Nanobody substitutions against an HTH hxlR-type protein

A tryptophan on a β-strand, with two glutamates farther along, marks this site on an HTH hxlR-type domain-containing protein from Pseudomonadota. The binder is a nanobody. All structures and effects on binding described here come from computer prediction, not from experiment.

Target: MPCAADRLLRKLWGQWKTHVIYVLGEQQACRFGVLRRRIAGISPKVLTTRLRELEADGLVWREQENSIPPKVTYGLTKAGRAVHAVLKDIEQIDL

Starting nanobody: EVQLVESGGGVVQPGGSLRLSCVASRIDYILKYIAWYRQTPGNQRDWLATILSSGNTYYADSVKGRFTVSRDNAKNTVYLQMNSLRPEDTALYYCRDLLTGYWGQGTLVTVSS

This is the structural model for those sequences.
């Protein structure tokens, strides 16, 4: 029977998801282009997919501004901030 | 170069209210995604509330129901209304621009009898 931690880790499964959360935790909110530039090697299609998955899981919020061209901004929800704090703690583990 | 400026801090008795303001130093910089934090000595800054450009808001559990974040787009100003203040709310309060990461210099709120 998977525990709550296992269920959470499954939501983070997938290349680049933890990178996205880390960047948003450090930058607080980012435009799509900024995220792409900060995550070396990620394609726009993959970044879009990861952001949609994170939004669907309630970890990331998304806002589109009524500008020309439209600007889309991403940031962490309350739950996303909690996950970021856990990732920061994991980062400190010396193996 | 854009700076954020908090104002409205002061000394208030328990149960009192204060309204904090957050503005940009430059008139041409539109505040869009703003969060409020507070910090007590020796501790990390604690997130309190976020307001998005749409007006959508998010609150930490510790302040939900007592604090309200709002914006007045005509004045390019974000507010934090703090009600039912307690001594535990004594802290240095910051607004932060979530797009740039810039902090204000903070405004001190002291709640004491």
């Amino acid at each position: 029977m998977p525990c709550a931690a296992d269920r959470l880790l499954r939501k983070l499964w997938g290349q680049w998801k933890t990178h996205v959360i880390y960047v948003l935790g450090e930058q607080q909110a980012c435009r799509f282009g900024v995220l792409r530039r900060r995550i070396a090697g990620i394609s726009p299609k993959v970044l879009t997919t990861r952001l949609r998955e994170l939004e669907a899981d309630g970890l990331v919020w998304r806002e589109q501004e009524n500008s020309i061209p439209p600007k889309v901004t991403y940031g962490l929800t309350k739950a996303g901030r909690a996950v970021h704090a856990v990732l920061k703690d994991i980062e400190q583990i010396d193996l | 170069e854009v700076q954020l400026v908090e104002s409205g801090g002061g000394v208030v008795q328990p149960g009192g209210s204060l309204r904090l303001s957050c503005v940009a130093s430059r008139i041409d910089y539109i505040l869009k995604y703003i969060a409020w934090y507070r910090q007590t000595p020796g501790n990390q800054r604690d997130w309190l509330a976020t307001i998005l450009s749409s007006g959508n808001t998010y609150y930490a559990d510790s302040v939900k129901g007592r604090f309200t974040v709002s914006r007045d787009n005509a004045k390019n100003t974000v507010y934090l209304q703090m009600n039912s203040l307690r001594p535990e709310d004594t802290a240095l309060y910051y607004c932060r621009d979530l797009l740039t990461g810039y902090w204000g210099q903070g405004t001190l709120v002291t709640v004491s009898s």

Residues are numbered sequentially along each chain, without an antibody numbering scheme. Each design alters the template, the best nanobody so far, which is initially the starting sequence.

1. What does valine in place of Leu98 do in CDR3? It is expected to hurt badly. Leucine rests against the target's Gln28 and Ala29 and forms a backbone hydrogen bond with Ala29. With valine, no reliable binding pose emerges. The shorter, β-branched side chain may fit this target loop poorly.

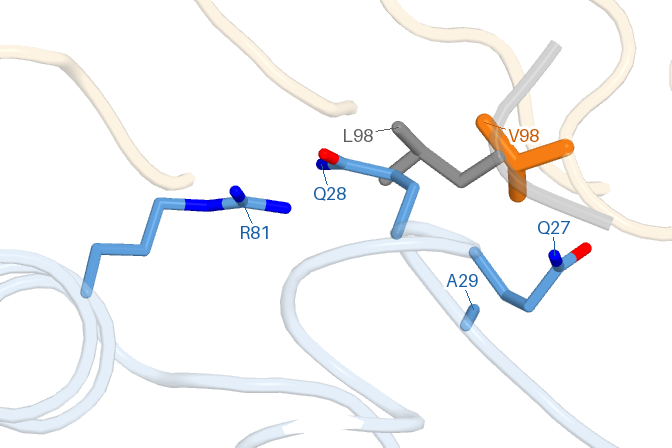
Valine in place of Leu98 near the target's Gln28 and Ala29, with the old side chain gray, the new one orange and target residues blue. Only one of the repeated predictions is pictured each time, with dashes for its possible hydrogen bonds; a bond that most other predictions lack is treated as absent in the text.

2. How does lysine in place of Ser54 fare in CDR2? Predicted binding hardly changes, so serine stays. Serine hydrogen-bonds to the target's Glu63 through both backbone and side chain. Lysine keeps the backbone bond, lies against Glu63 and bonds to the backbone of Gln64, apparently an even trade.

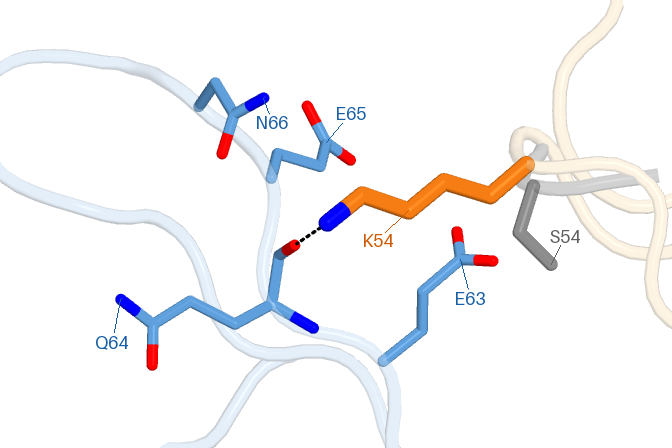
Lysine in place of Ser54, with the target's Glu63, Gln64 and Glu65.

3. What about phenylalanine in place of Tyr33, in CDR1? This is expected to hurt greatly. The tyrosine ring sits on the target's Trp61, Glu63 and Thr73, and its hydroxyl bonds to Glu65. Phenylalanine lacks only that hydroxyl, yet the complex cannot be modelled with confidence, suggesting that this template depends on the bond.

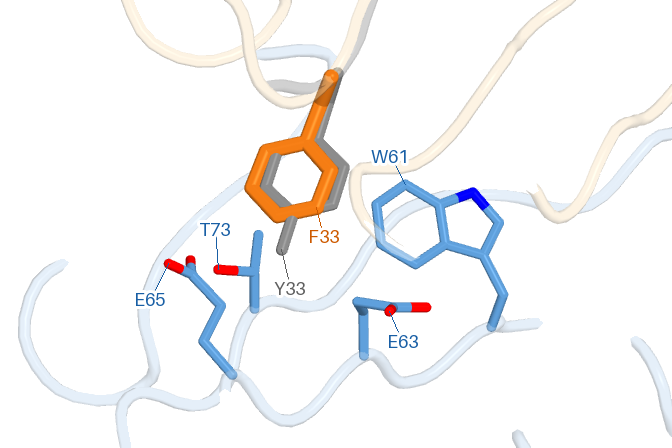
Phenylalanine in place of Tyr33, with the target's Trp61, Glu63, Glu65 and Thr73.

4. What follows from asparagine in place of Leu52, in CDR2? Expect it to hurt severely. Leucine lies against the target's Trp61 and Glu63, whereas the asparagine design finds no dependable pose. A polar amide is probably a poor cover for the tryptophan's ring.

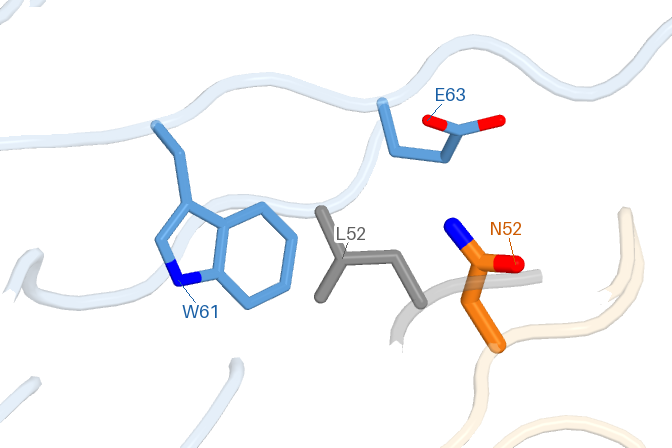
Asparagine in place of Leu52, with the target's Trp61 and Glu63.

5. How does glutamate in place of Tyr58 affect CDR2? It is expected to help greatly, and this design becomes the template. Tyrosine leans on the target's Trp61. Glutamate instead contacts Thr77 and Lys78, bonds to the Lys78 backbone and forms a salt bridge with Arg81. This hold on the start of a target helix seems to outweigh hydrogen bonds lost by the binder's Tyr37 and Ser53.

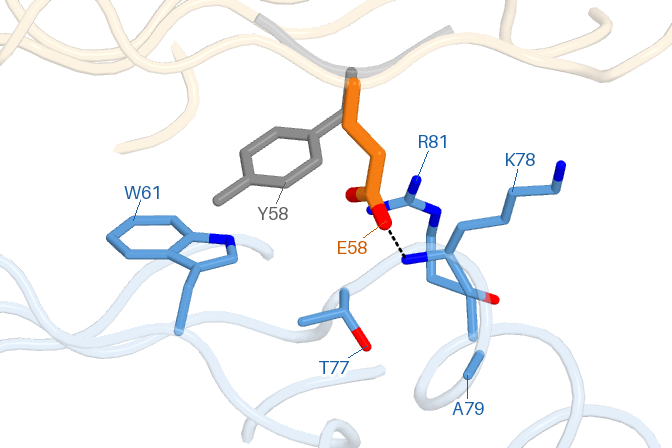
Glutamate in place of Tyr58, with the target's Trp61, Thr77, Lys78 and Arg81.

6. What comes of isoleucine in place of Ser53 together with arginine in place of Asn56? The CDR2 pair is expected to help, and both enter the template. Position 53 trades a hydrogen bond to the target's Glu63 for packing against Glu65. Asparagine only grazes Glu63, and arginine brushes Trp61, Glu63 and Thr77. Positive charge could suit this acidic strand, but neither substitution can be credited alone.

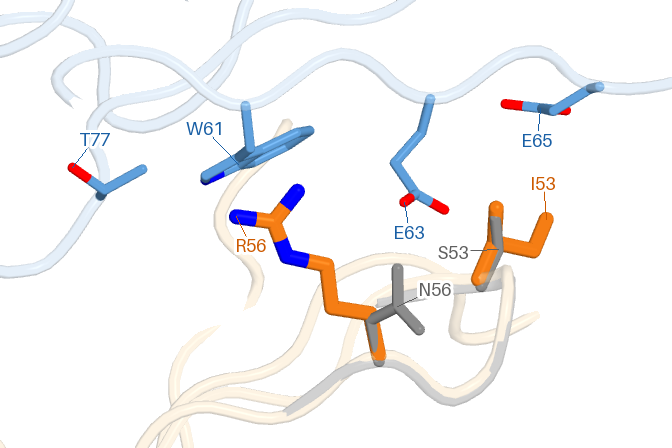
Isoleucine in place of Ser53 and arginine in place of Asn56, with the target's Trp61, Glu63, Glu65 and Thr77.

7. Does leucine in place of Tyr59 matter in CDR2? No real change is expected, and tyrosine remains. Tyrosine scarcely reaches the target's Lys78. Leucine hydrogen-bonds to it through the binder's backbone, an interaction that needs no particular side chain.

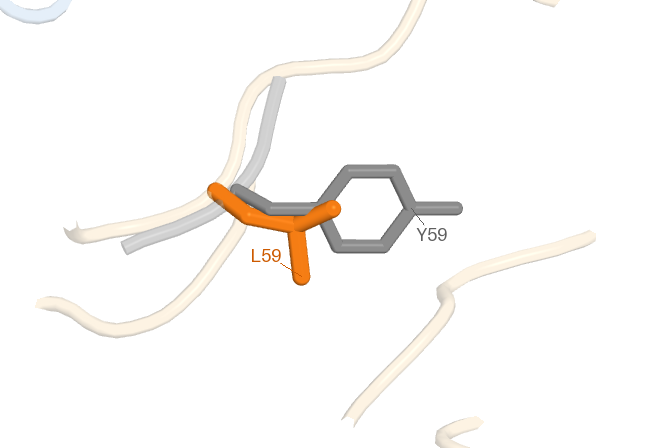
Leucine in place of Tyr59, with no target residue near enough to draw.

8. What happens with phenylalanine in place of Tyr33 plus tyrosine in place of Glu58? Predicted binding stays level, and neither is adopted. Phenylalanine keeps the ring contacts but loses the bond to the target's Glu65. Tyr58 gives up the bond to the Lys78 backbone but lies against Trp61, Thr77 and Lys78. Meanwhile, the binder's Arg56 gains a salt bridge to Glu63 and a bond to the Arg62 backbone, and its Tyr37 bonds to Gln28 again. These contacts may explain why the hydroxyl missed in design 3 is dispensable here.

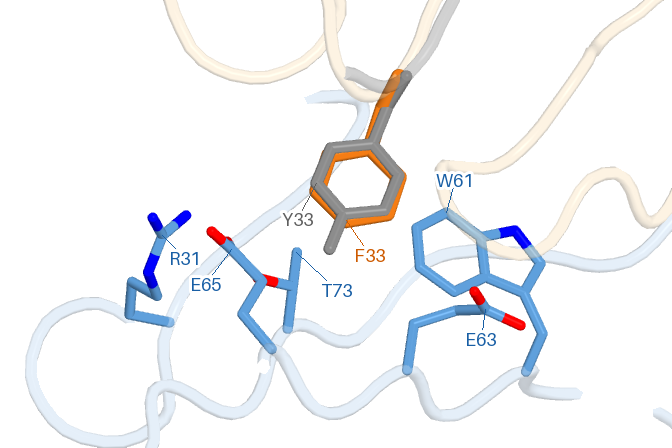
Phenylalanine in place of Tyr33, with the target's Arg31, Trp61, Glu63, Glu65 and Thr73.

9. And tryptophan in place of Glu58? It is expected neither to help nor to hurt, so glutamate stays. Tryptophan loses the bond to the target's Lys78 backbone but covers Trp61, Thr77 and Lys78. The binder's Arg56 pairs with Glu63, while its Ile53 leaves Glu65. Reaching Thr77 and Lys78, which the starting tyrosine does not do, may matter more than negative charge.

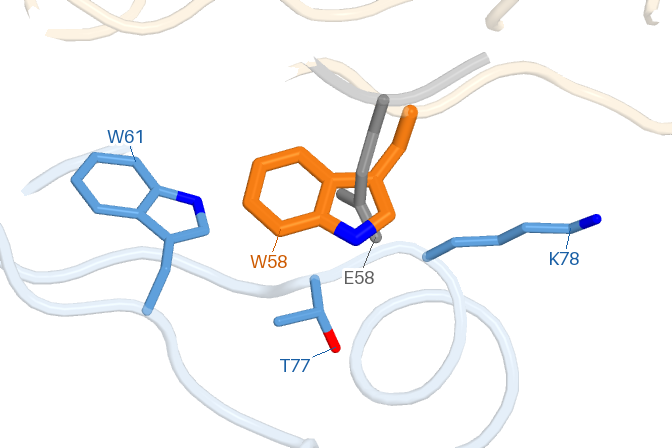
Tryptophan in place of Glu58, with the target's Trp61, Thr77 and Lys78.

10. What results from serine in place of Tyr33 with tyrosine in place of Leu99, in CDR3? Together they are expected to hurt badly. No credible pose is found. Serine removes the ring that lies on the target's Trp61, and tyrosine adds bulk where leucine meets Ala29 and Arg31. Either could be responsible.

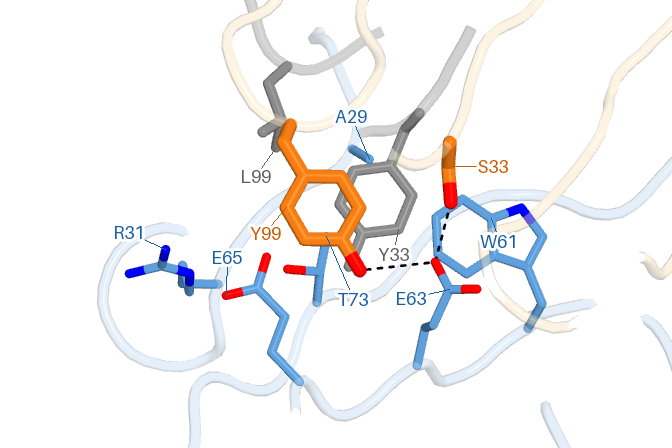
Serine in place of Tyr33 and tyrosine in place of Leu99, with the target's Ala29, Arg31, Trp61 and Glu65.

11. How does valine in place of Ile53 compare? The prediction is essentially unchanged, and isoleucine is kept. Packing shifts from the target's Glu65 to Glu63, so either glutamate seems an adequate resting place.

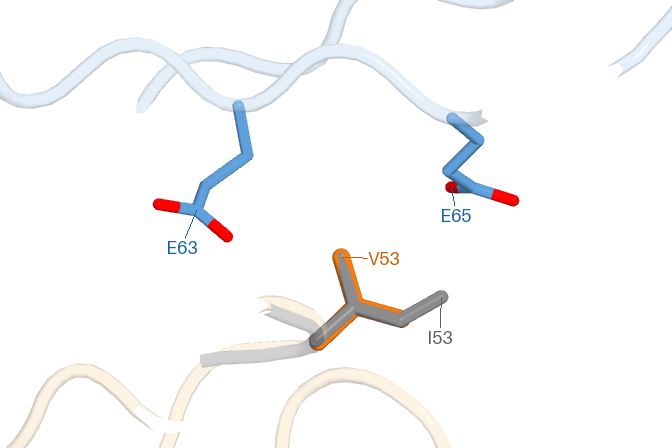
Valine in place of Ile53, with the target's Glu63 and Glu65.

12. What does arginine in place of Ile53 bring? Its expected effect is neutral, leaving the template unchanged. Arginine keeps the packing on the target's Glu65 and adds a salt bridge, but the binder's Tyr33 loses its bond to that same glutamate. One partner may simply displace the other.

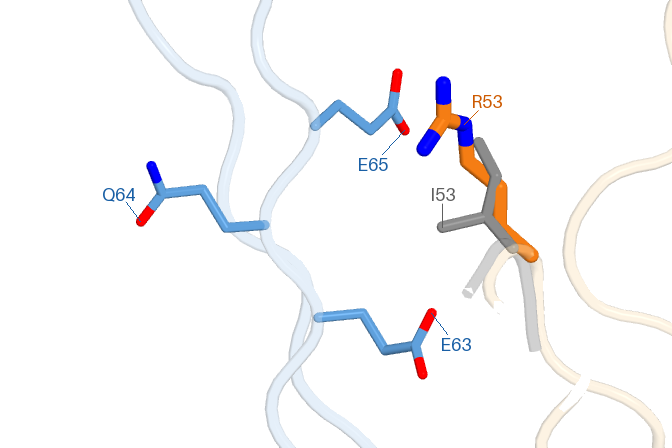
Arginine in place of Ile53, with the target's Glu63, Gln64 and Glu65.

13. How do lysine in place of Leu52 and tryptophan in place of Leu99 fare together? They are expected to hurt severely, with no trustworthy pose. Lysine brings charge to the contact with the target's Trp61 and Glu63, while tryptophan may crowd Ala29 and Arg31. The result echoes design 4 but cannot be assigned to one position.

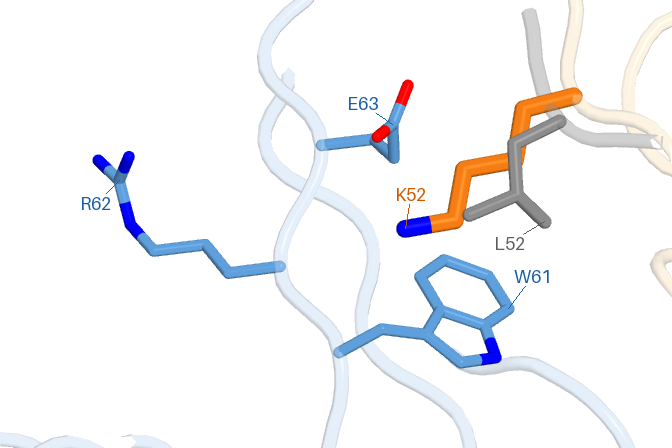
Lysine in place of Leu52, laid onto the earlier design's pose, with the target's Trp61, Arg62 and Glu63.

14. What is the effect of tyrosine in place of Ser54? Binding is predicted to be about the same, and serine stays. Tyrosine gives up the hydrogen bonds to the target's Glu63 and only skims the stretch from Glu63 to Asn66. Those bonds appear to contribute little in this template.

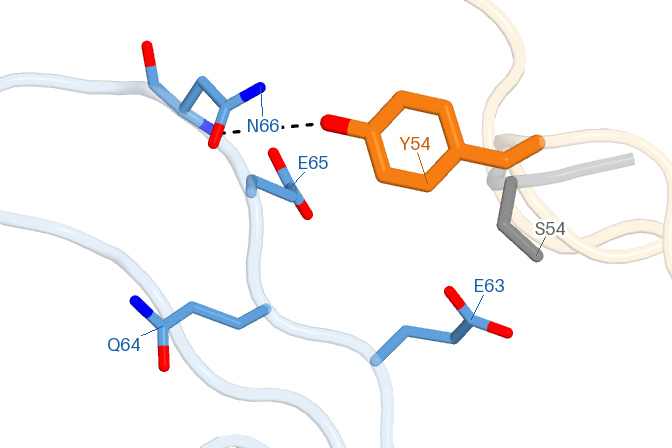
Tyrosine in place of Ser54, with the target's Glu63, Gln64, Glu65 and Asn66.

15. What does histidine in place of Thr50 do in CDR2? This substitution is expected to help and joins the template. Threonine has no lasting target contact, while histidine lightly touches the target's Trp61, Leu76 and Arg81. The binder's Tyr37 gains a hydrogen bond to Arg81, and its Arg56 a salt bridge to Glu63. The benefit may be indirect, with the larger ring settling its neighbors.

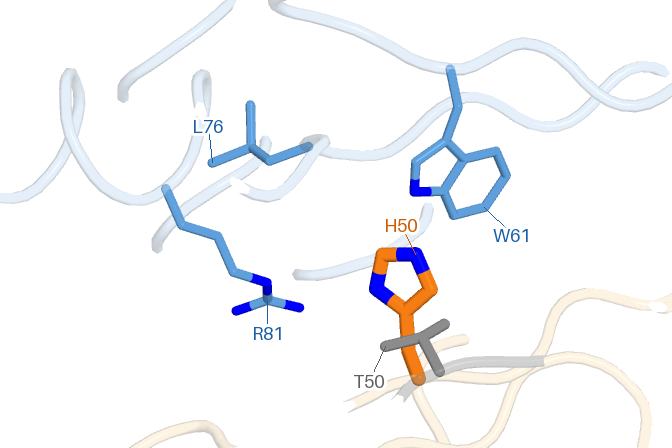
Histidine in place of Thr50, with the target's Trp61, Leu76 and Arg81.

16. Does lysine in place of Tyr59 make a difference? Little is expected, and tyrosine is retained. Both side chains only graze the target's Lys78, probably too distantly for their chemistry to count.

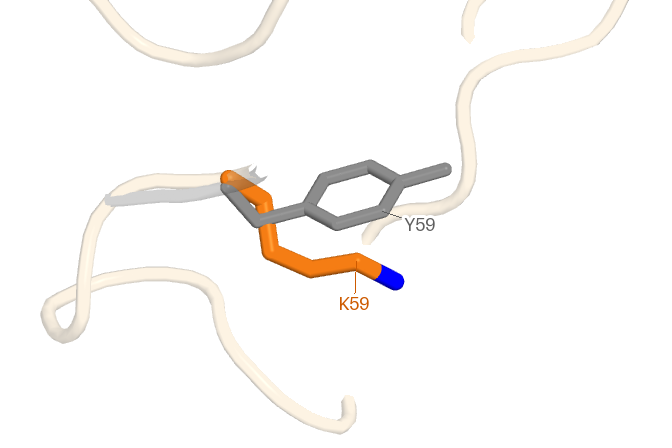
Lysine in place of Tyr59, with no target residue near enough to draw.

Design 15 is the best overall, carrying His50, Ile53, Arg56 and Glu58. Its interface is modelled with confidence, and it is predicted to bind far better than the starting nanobody.

Final nanobody: EVQLVESGGGVVQPGGSLRLSCVASRIDYILKYIAWYRQTPGNQRDWLAHILISGRTEYADSVKGRFTVSRDNAKNTVYLQMNSLRPEDTALYYCRDLLTGYWGQGTLVTVSS

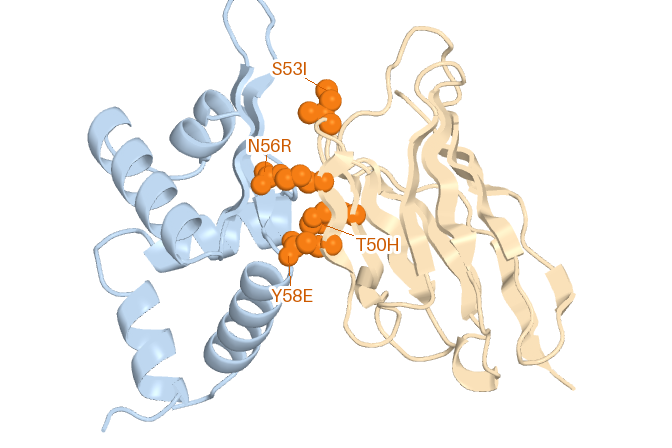
The final complex, with the target pale blue, the binder pale orange and side chains that differ from the start as orange spheres.

What does this target want? The predictions favor covering its Trp61 with an aromatic ring at binder position 33, most safely tyrosine, and leucine at 52. They favor leucine at 98 against the target's Gln28–Ala29 loop, with Leu99 alongside. Position 58 does well when it reaches the target's Thr77 and Lys78, with glutamate or, in the later template, an aromatic residue. Histidine is favored at 50, as is the pairing of Ile53 and Arg56 along the acidic strand.

The binder's Lys32, Tyr37, Trp47, Asp61 and Arg96 also contact the target, but are never varied. Positions 53, 54 and 59 tolerate quite different side chains. The predictions argue against valine at 98 and asparagine at 52, and they call for caution with lysine at 52, serine at 33 and large aromatics at 99, which fare poorly but appear only in combinations.